Side-chain requirements of a minibinder for an anti-sigma factor antagonist

The site examined here, on an anti-sigma factor antagonist from a Bacteroidota bacterium, posed a problem of mixed chemistry. Its helices presented leucine, isoleucine, valine and phenylalanine, interspersed with serine and threonine, while adjoining loops supplied an asparagine and an arginine. A binder had to cover nonpolar surface without stranding polar groups that would otherwise be satisfied by water. All structures and changes in binding described below were computed, and none was confirmed by experiment.

Target sequence: MSFNPDLNMTYSQEQHGKVLVFRLEGSLMGDTTQQQFKETLLRLLDAGQKNFILDMSAVRNVNSSGLGSLITLFSRTRSAGGEFILAALPANVRNLLHITRLDTVFTIKESVAEALQSVQ

Starting binder sequence: SFEKLKSLISQAAAVEDEEEFERIVDKAVDERERLFRENGLPVEEGNRRFQKKIIEGDGSLEENIVSALLDNLEYLQQ

Computed backbone of the complex, before any changes:
């Protein structure tokens, strides 16, 4: 039972005023932690949290399950009147979003600092 | 003609190198968008259909992308 960052994700969170920043690490490949992350953000939305930034600088891989979770969270956040921002995308993730044309769907910023400025 | 898109999909299905796969798929998605425009079909609806197929797929990410391109090709042909 060991963490494999090519198959599993971990995350941490930090409050920045009205914005919640999540730092993701490893891979969004549909493991239990990814499902817990998705459920946590949905509960936060239901509780009135409106603005999320995902620091993706330590993300290694994203599969179809990972993309689906990101789209659900983006859509639900926007429906609630909030912002859901992907920040600091590694090159492989940026390329994946480009070839799927999801880069036209998500709000993407080069850094967490830039993302914070855009929301606050 | 759909022959360029068919060829690009076949190449994507056969390639093992990740960077080459991404390049081939980028070309295939561009060609698919061109064909949607030429046939008077909304490119944005093609994108949504493509993305949905990727997300709902049961295979590897690469397999799901190839399947989604094939689905778009079928849609264009009908």
């Amino acid at each position: 039972m060991s963490f494999n960052p090519d198959l599993n994700m971990t995350y941490s969170q930090e409050q920045h005023g009205k914005v919640l920043v999540f730092r993701l690490e490893g891979s969004l490949m549909g493991d239990t932690t990814q499902q817990q992350f998705k459920e946590t953000l949905l509960r936060l939305l239901d509780a009135g949290q409106k603005n999320f930034i995902l620091d993706m600088s330590a993300v290694r891989n994203v599969n179809s399950s990972g993309l689906g979770s990101l789209i659900t969270l983006f859509s639900r956040t926007r429906s609630a009147g909030g912002e859901f921002i992907l920040a600091a995308l590694p090159a492989n993730v940026r390329n994946l979003l480009h070839i799927t044309r999801l880069d036209t769907v998500f709000t993407i910023k080069e850094s967490v600092a830039e993302a914070l400025q855009s929301v606050q | 003609s759909f022959e360029k898109l068919k060829s690009l999909i076949s190449q994507a299905a056969a390639v093992e190198d990740e960077e080459e796969f991404e390049r081939i798929v980028d070309k295939a998605v561009d060609e698919r968008e061109r064909l949607f425009r030429e046939n008077g079909l909304p490119v944005e609806e093609g994108n949504r259909r493509f993305q949905k197929k990727i997300i709902e797929g049961d295979g590897s990410l690469e397999e799901n992308i190839v399947s989604a391109l094939l689905d778009n090709l079928e849609y264009l042909q009908q």

In the starting model of this 78-residue helical minibinder, the second helix lay against target I99 and offered D26, D30 and E33 to target R101. The third helix met target T100, L102 and I71, and the fourth reached target N63, S64 and L96. Each variant was built on, and compared with, the best design so far, termed the reference. All substitutions refer to the binder.

1. E18D shortened a glutamate in the second helix that had no steady contact with the target. The substitution was predicted to hurt binding, and the starting design remained the reference. The aspartate made no steady contact either, so the interface offered no explanation for the decline.

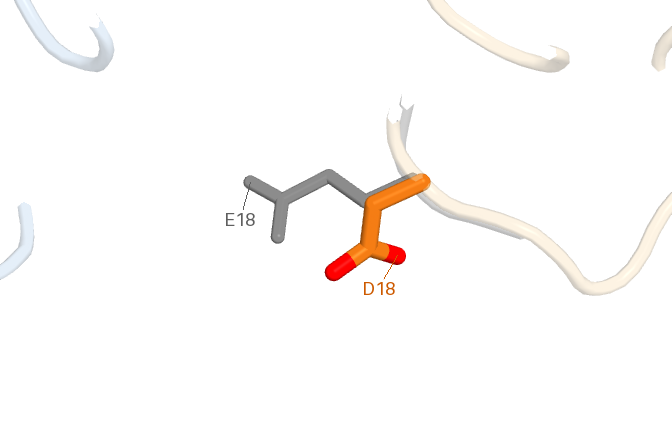
E18D, with no target residue near enough to draw; in the close-ups, old side chains are gray, new ones orange and target residues blue. In every panel, a dashed line is a polar contact in that particular model; some don't hold up in repeat predictions, and the text doesn't count them.

2. E22F replaced a second-helix glutamate that only grazed target N95 and I99. The predicted effect on binding was positive, and the variant became the reference. The ring packed against target S64, L96 and T100, probably covering surface poorly suited to a carboxylate. The binder also shifted: its E18 now met target N63 and hydrogen-bonded to the side chain and backbone of target S64. Binder D26 lost its bonds to target H98 and R101, and binder Q51 its bond to the target T100 backbone.

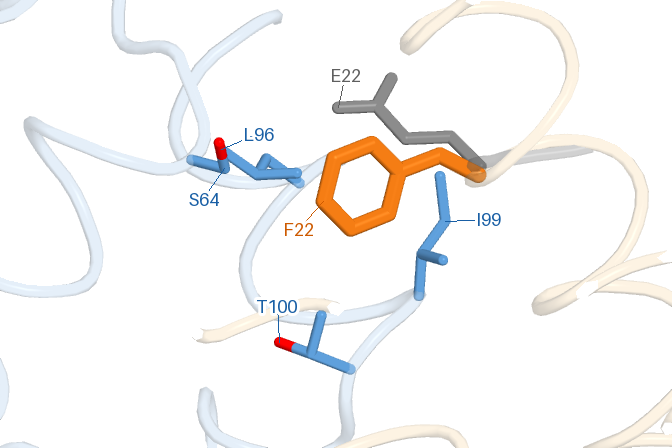
E22F with target S64, L96, I99 and T100, the old binder superposed on the new pose.

3. F22M exchanged that ring, lying on target S64, L96 and T100, for a flexible thioether. Against the target, the variant was predicted to perform far worse than the reference, and F22 was kept. Methionine retained only the L96 contact, suggesting that hydrophobicity could not replace the breadth of a ring.

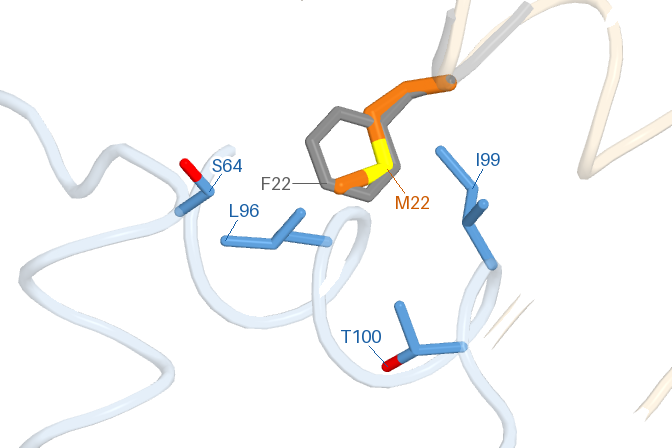
F22M with target S64, L96, I99 and T100.

4. E33L removed a second-helix salt bridge to target R101. Modelled binding suffered, and the substitution was dropped. Leucine found no steady partner, and binder D30 lost its own bridge to the arginine, so the two carboxylates may have worked together to hold that flexible side chain.

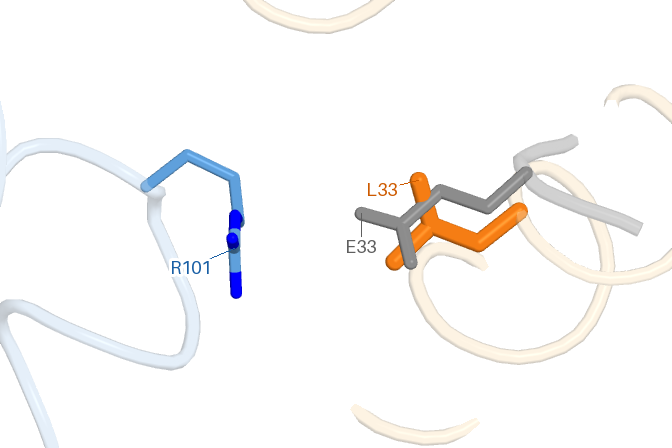
E33L with target R101.

5. E62Y altered a fourth-helix glutamate that hydrogen-bonded to target S64. The computed outlook for binding was strongly negative, and the reference stood. Tyrosine packed on the serine without bonding to it. Although binder N47 gained contact with target R101, binder F22 lost touch with S64. The bulky ring had probably crowded a spot better served by a slender polar group.

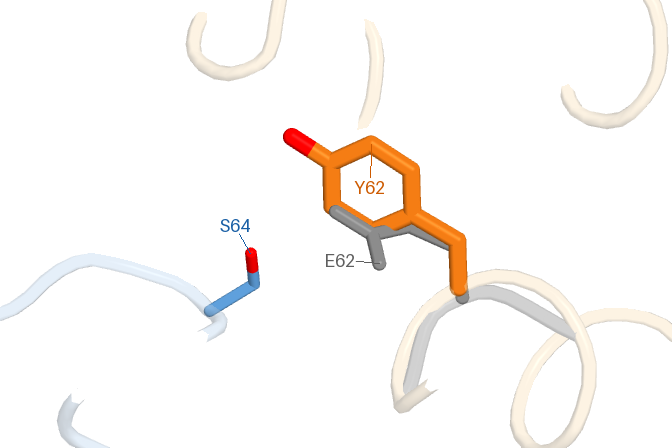
E62Y with target S64.

6. D26F+I55M changed a second-helix aspartate resting on target I99 and a third-helix isoleucine packed against target L102 and V105. The variant was predicted to bind far less well than the reference and was set aside. F26 still touched I99, while M55 extended its packing to target I71 and F74. Wider nonpolar contact was thus no guarantee of improvement, although the contacts did not reveal which substitution was responsible.

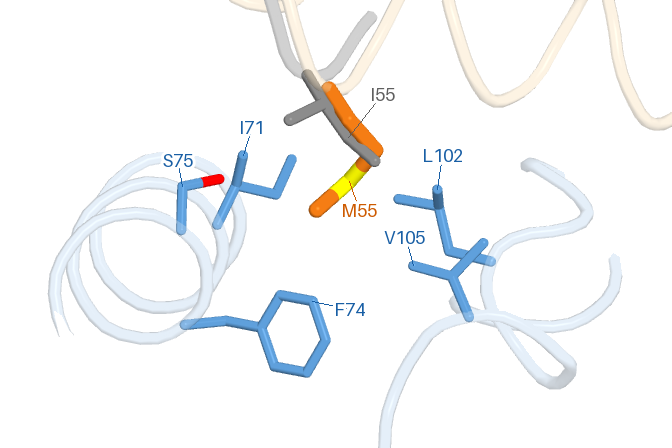
I55M with target I71, F74, S75, L102 and V105.

7. V29A trimmed a second-helix valine that packed on target R101. This was predicted to weaken binding, and valine was retained. Alanine only brushed target I99 and R101, and was presumably too short to support the aliphatic stem of the arginine.

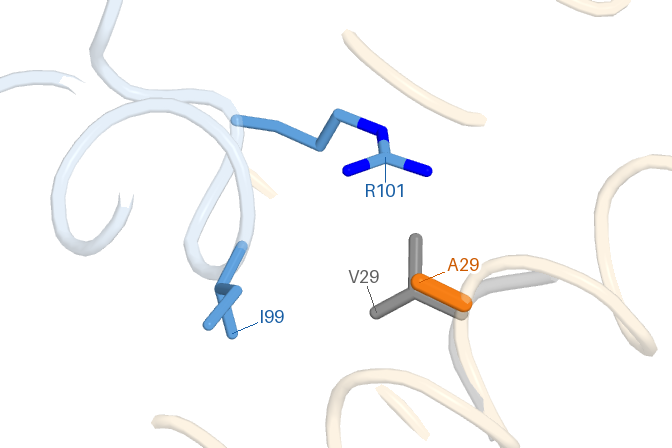
V29A with target I99 and R101.

8. R32F+I65R replaced a second-helix arginine lying near the like charge of target R101 and a fourth-helix isoleucine that scarcely reached target T100. The predicted effect on binding was severely negative, and neither was adopted. No reliable pose emerged, so new contacts could not be assigned. A charge at position 65 may have disturbed nonpolar packing, but its effect could not be separated from that of R32F.

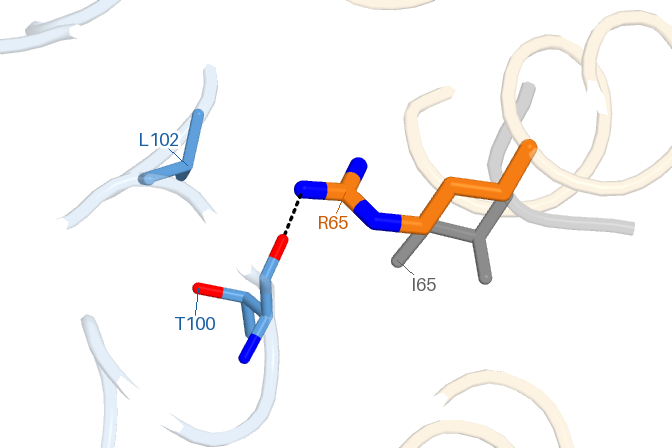
I65R with target T100 and L102.

9. Q51F replaced a third-helix glutamine that hydrogen-bonded to target T104 and the R101 backbone, and packed on target R101 and V105. The variant fared far worse than the reference in the calculations and was discarded. The ring reached target F74, L102 and V105 but could form neither hydrogen bond. Binder F22 gained target I99, yet binder E18 and F22 lost packing on target S64, and binder I55 on V105. Nonpolar contact apparently did not repay the loss of the amide.

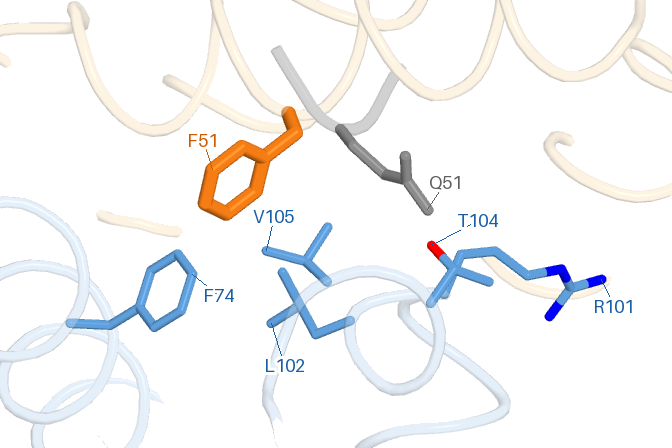
Q51F with target F74, R101, L102, T104 and V105.

10. F22L put a branched aliphatic chain in place of the ring spanning target S64, L96 and T100. Predicted binding fell sharply, and F22 stayed. Leucine touched target L96 and I99 but neither S64 nor T100, and binder E18 lost its packing on S64. Like methionine, leucine seemed unable to span the patch.

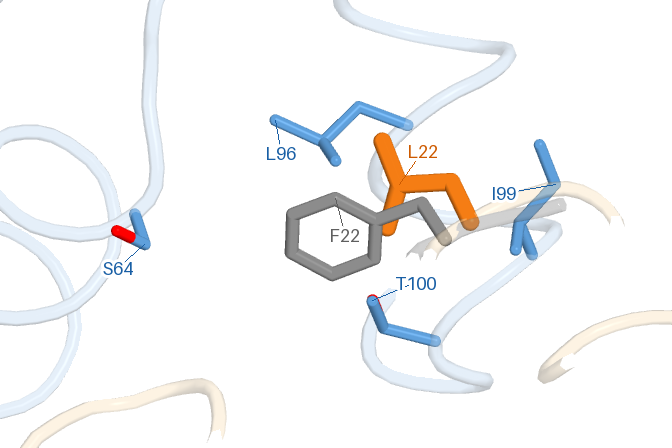
F22L with target S64, L96, I99 and T100.

11. F22Q+F50L removed both the ring on target S64, L96 and T100 and a third-helix ring on T100. The computed binding outlook was very poor, and the reference was unchanged. L50 still packed on T100, but Q22 had no steady contact and the pose shifted. Binder E18 lost target N63 and S64, while binder N47 and Q51 gained contacts around target T100, R101 and L102. Loss of F22 was a plausible cause, though F50L may have contributed.

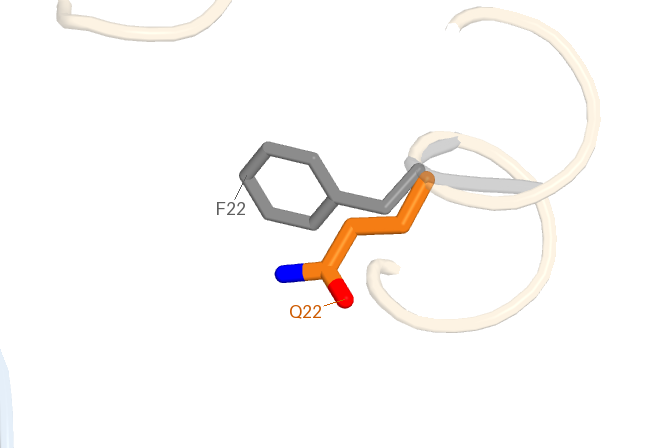
F22Q, the old binder superposed on the new pose, with no target residue near enough to draw.

12. E18D+N72A shortened the glutamate now engaging target N63 and S64 and trimmed a fourth-helix asparagine with no steady target contact. The variant was predicted to outperform the reference and replaced it, carrying both substitutions forward. D18 kept the hydrogen bonds to S64, binder E62 gained packing on that serine, and A72 stayed clear of the target. Unlike in the first variant, position 18 now had a partner, which a shorter chain might hold at less entropic cost. Alanine might equally have stabilized its helix, so neither substitution could take sole credit.

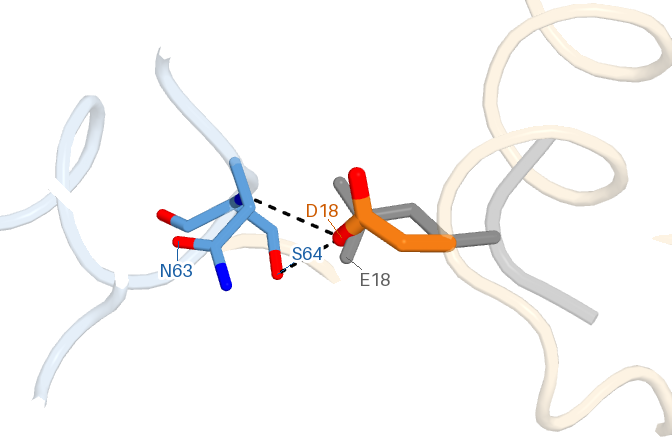
E18D with target N63 and S64.

13. V29P+F50D changed the valine on target R101 and a phenylalanine that by then only skimmed target T100 and R101. The pair was predicted to hurt binding badly and was rejected. The binder could not be placed with confidence. Proline within a helix and a carboxylate in place of an aromatic ring could each have disrupted the fold.

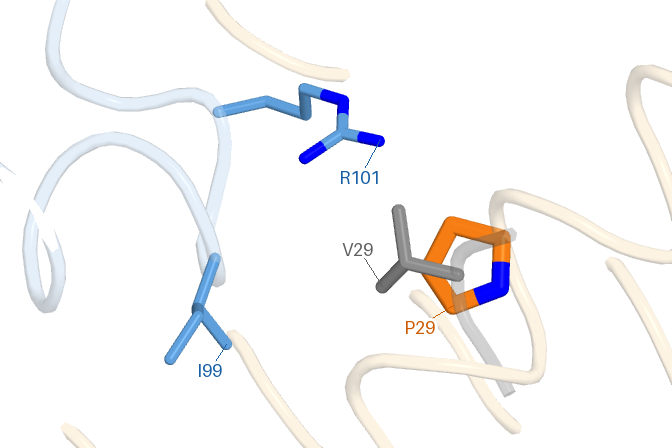
V29P with target I99 and R101, the variant superposed on the earlier design's pose.

14. F22M was applied to the current reference, in which the ring still packed on target S64, L96 and T100. The predicted effect on binding was negative, and phenylalanine was retained. Methionine held S64 as well as L96 this time, which might explain the milder penalty, but it again missed T100.

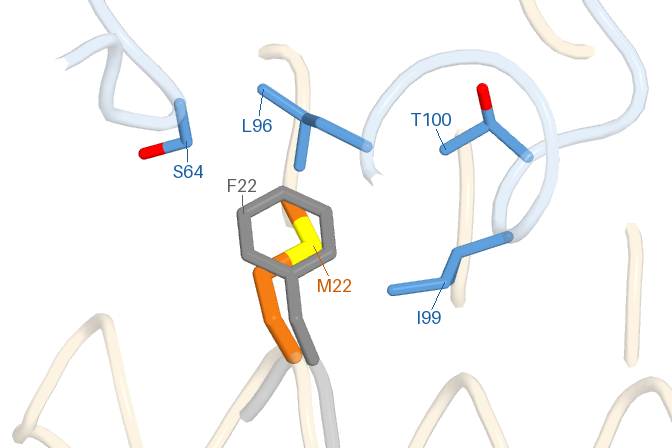
F22M with target S64, L96, I99 and T100.

15. L61A+E62Q changed adjacent fourth-helix residues, a leucine packed on target S64 and L67 and the glutamate bonded to S64. The variant was computed to bind better than the reference and succeeded it, with both substitutions kept. A61 touched only S64, Q62 preserved the hydrogen bond, and binder F22 gained contact with target L67. The smaller alanine may have made room for the ring, and the amide showed that the bond needed no charge, but their contributions were not separated.

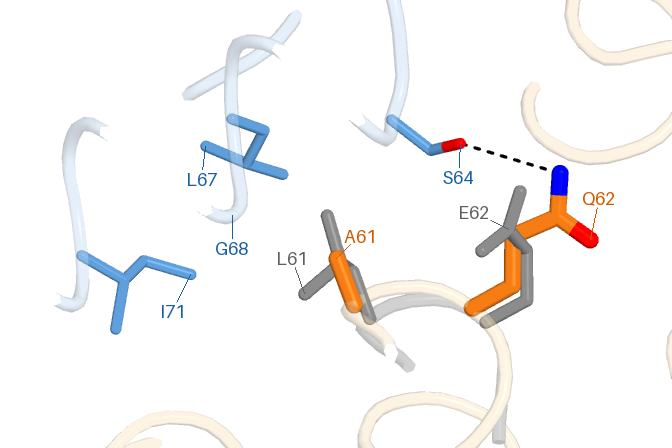
L61A+E62Q with target S64, L67, G68 and I71.

16. V29I added a carbon to the valine packed on target R101. Modelled binding weakened, and V29 remained. Isoleucine reached target T100 as well as R101, but binder V25 lost target I99 and binder I55 lost target I71. The added branched bulk may have eased neighboring surfaces apart.

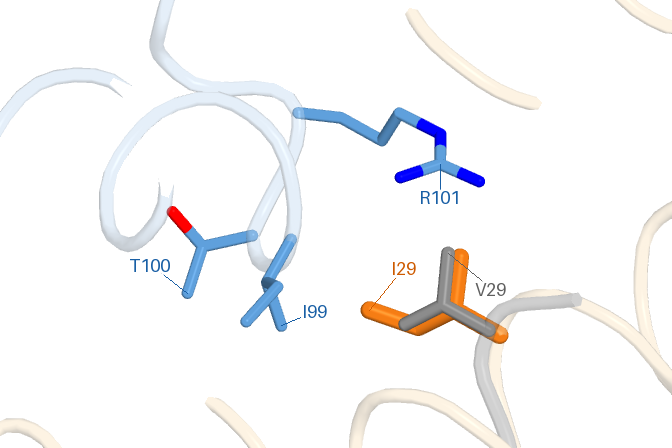
V29I with target I99, T100 and R101.

17. D30N+I55S neutralized a second-helix aspartate salt-bridged to target R101 and shortened the isoleucine packed on target I71, L102 and V105. The computed outlook for binding was markedly negative, and the variant was dropped. N30 kept a hydrogen bond to R101 without the charge pairing, while S55 only grazed target I71, S75 and L102. Weaker electrostatics, uncovered nonpolar surface or both could have accounted for the loss.

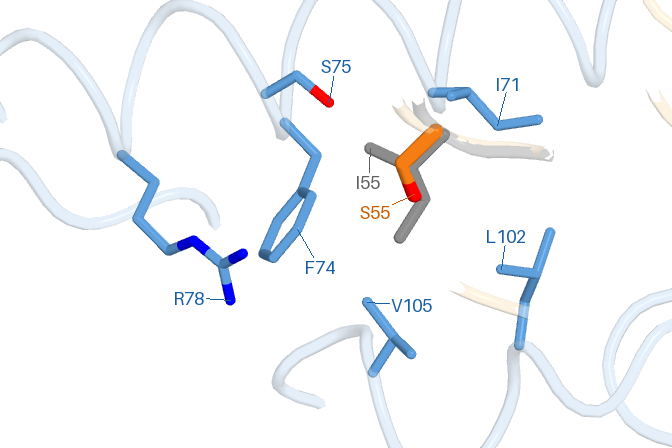
I55S with target I71, F74, S75, R78, L102 and V105.

18. D18E+F22Q lengthened the aspartate engaging target N63 and S64 and replaced the ring on target S64, L67, L96 and T100. Predicted performance fell far below that of the reference, which was retained. E18 kept the hydrogen bonds, but Q22 packed only on target L96 and I99, and binder V25 lost I99. The other substitutions at position 22 made loss of the ring the likelier cause, though it was not isolated here.

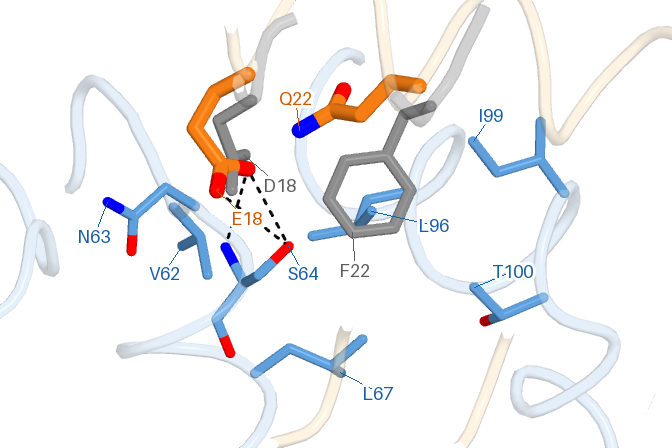
D18E+F22Q with target V62, N63, S64, L67, L96, I99 and T100.

19. F22Y+V29Q added a hydroxyl to the ring on target S64, L67, L96 and T100 and replaced the valine on target R101. The pair was predicted neither to help nor to hurt binding appreciably, and the reference stood. Y22 hydrogen-bonded to S64 and packed on target L96, I99 and T100, but not L67. Q29 still packed on R101 and bonded to the I99 backbone. Binder I54 took over contact with target L102 from binder Q51, and the salt bridge from binder D30 disappeared. Gains and losses may have cancelled.

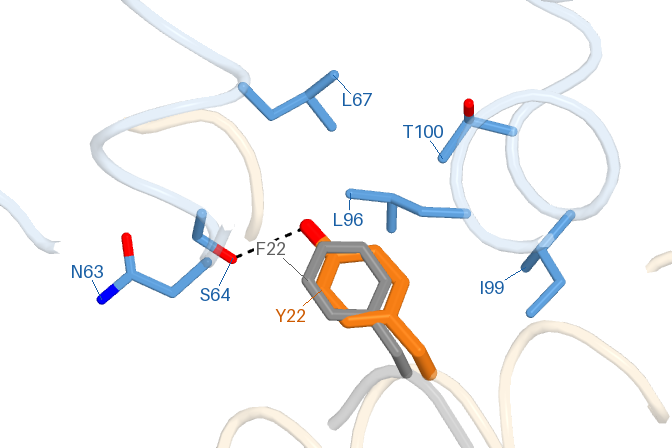
F22Y with target N63, S64, L67, L96, I99 and T100.

The best design overall was variant 15, which carried E18D+E22F+L61A+E62Q+N72A. Its interface was modelled with confidence, and it was predicted to bind far better than the starting design.

Final binder sequence: SFEKLKSLISQAAAVEDDEEFFRIVDKAVDERERLFRENGLPVEEGNRRFQKKIIEGDGSAQENIVSALLDALEYLQQ

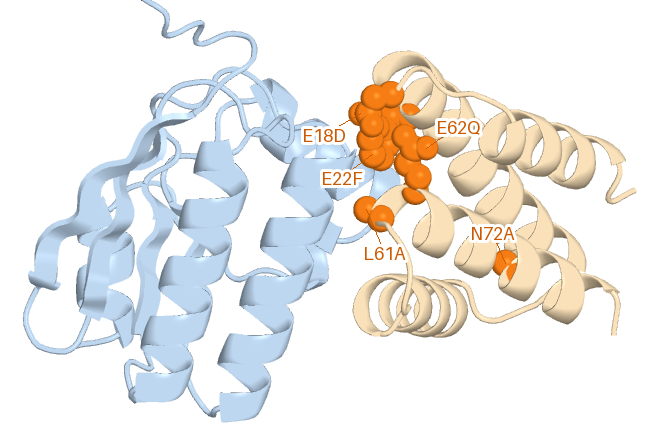
The final complex, with the target in pale blue, the binder in pale orange and side chains differing from the start as orange spheres.

Taken together, the predictions favored an aromatic ring at binder position 22, spanning target S64, L67, L96 and T100. Methionine and leucine were poor replacements, as was glutamine in paired variants, whereas tyrosine was tolerated alongside V29Q. Around target S64, they favored hydrogen bonding from binder D18 and Q62, with a small residue at 61, although these arose in paired substitutions.

At target R101, the preferred arrangement was carboxylates at binder positions 30 and 33, with valine at 29 against the arginine. Binder Q51 supplied an amide for target T104 and the R101 backbone, and I55 covered target I71, L102 and V105. Binder V25 and D26 rested on target I99, and F50 on T100. The models argued against replacing the polar groups at binder positions 33, 51 and 62 with leucine, phenylalanine and tyrosine, respectively, and against alanine or isoleucine at 29. Added nonpolar contact was generally unfavorable in these predictions when it came at the expense of the packing and polar bonds around target S64 and R101.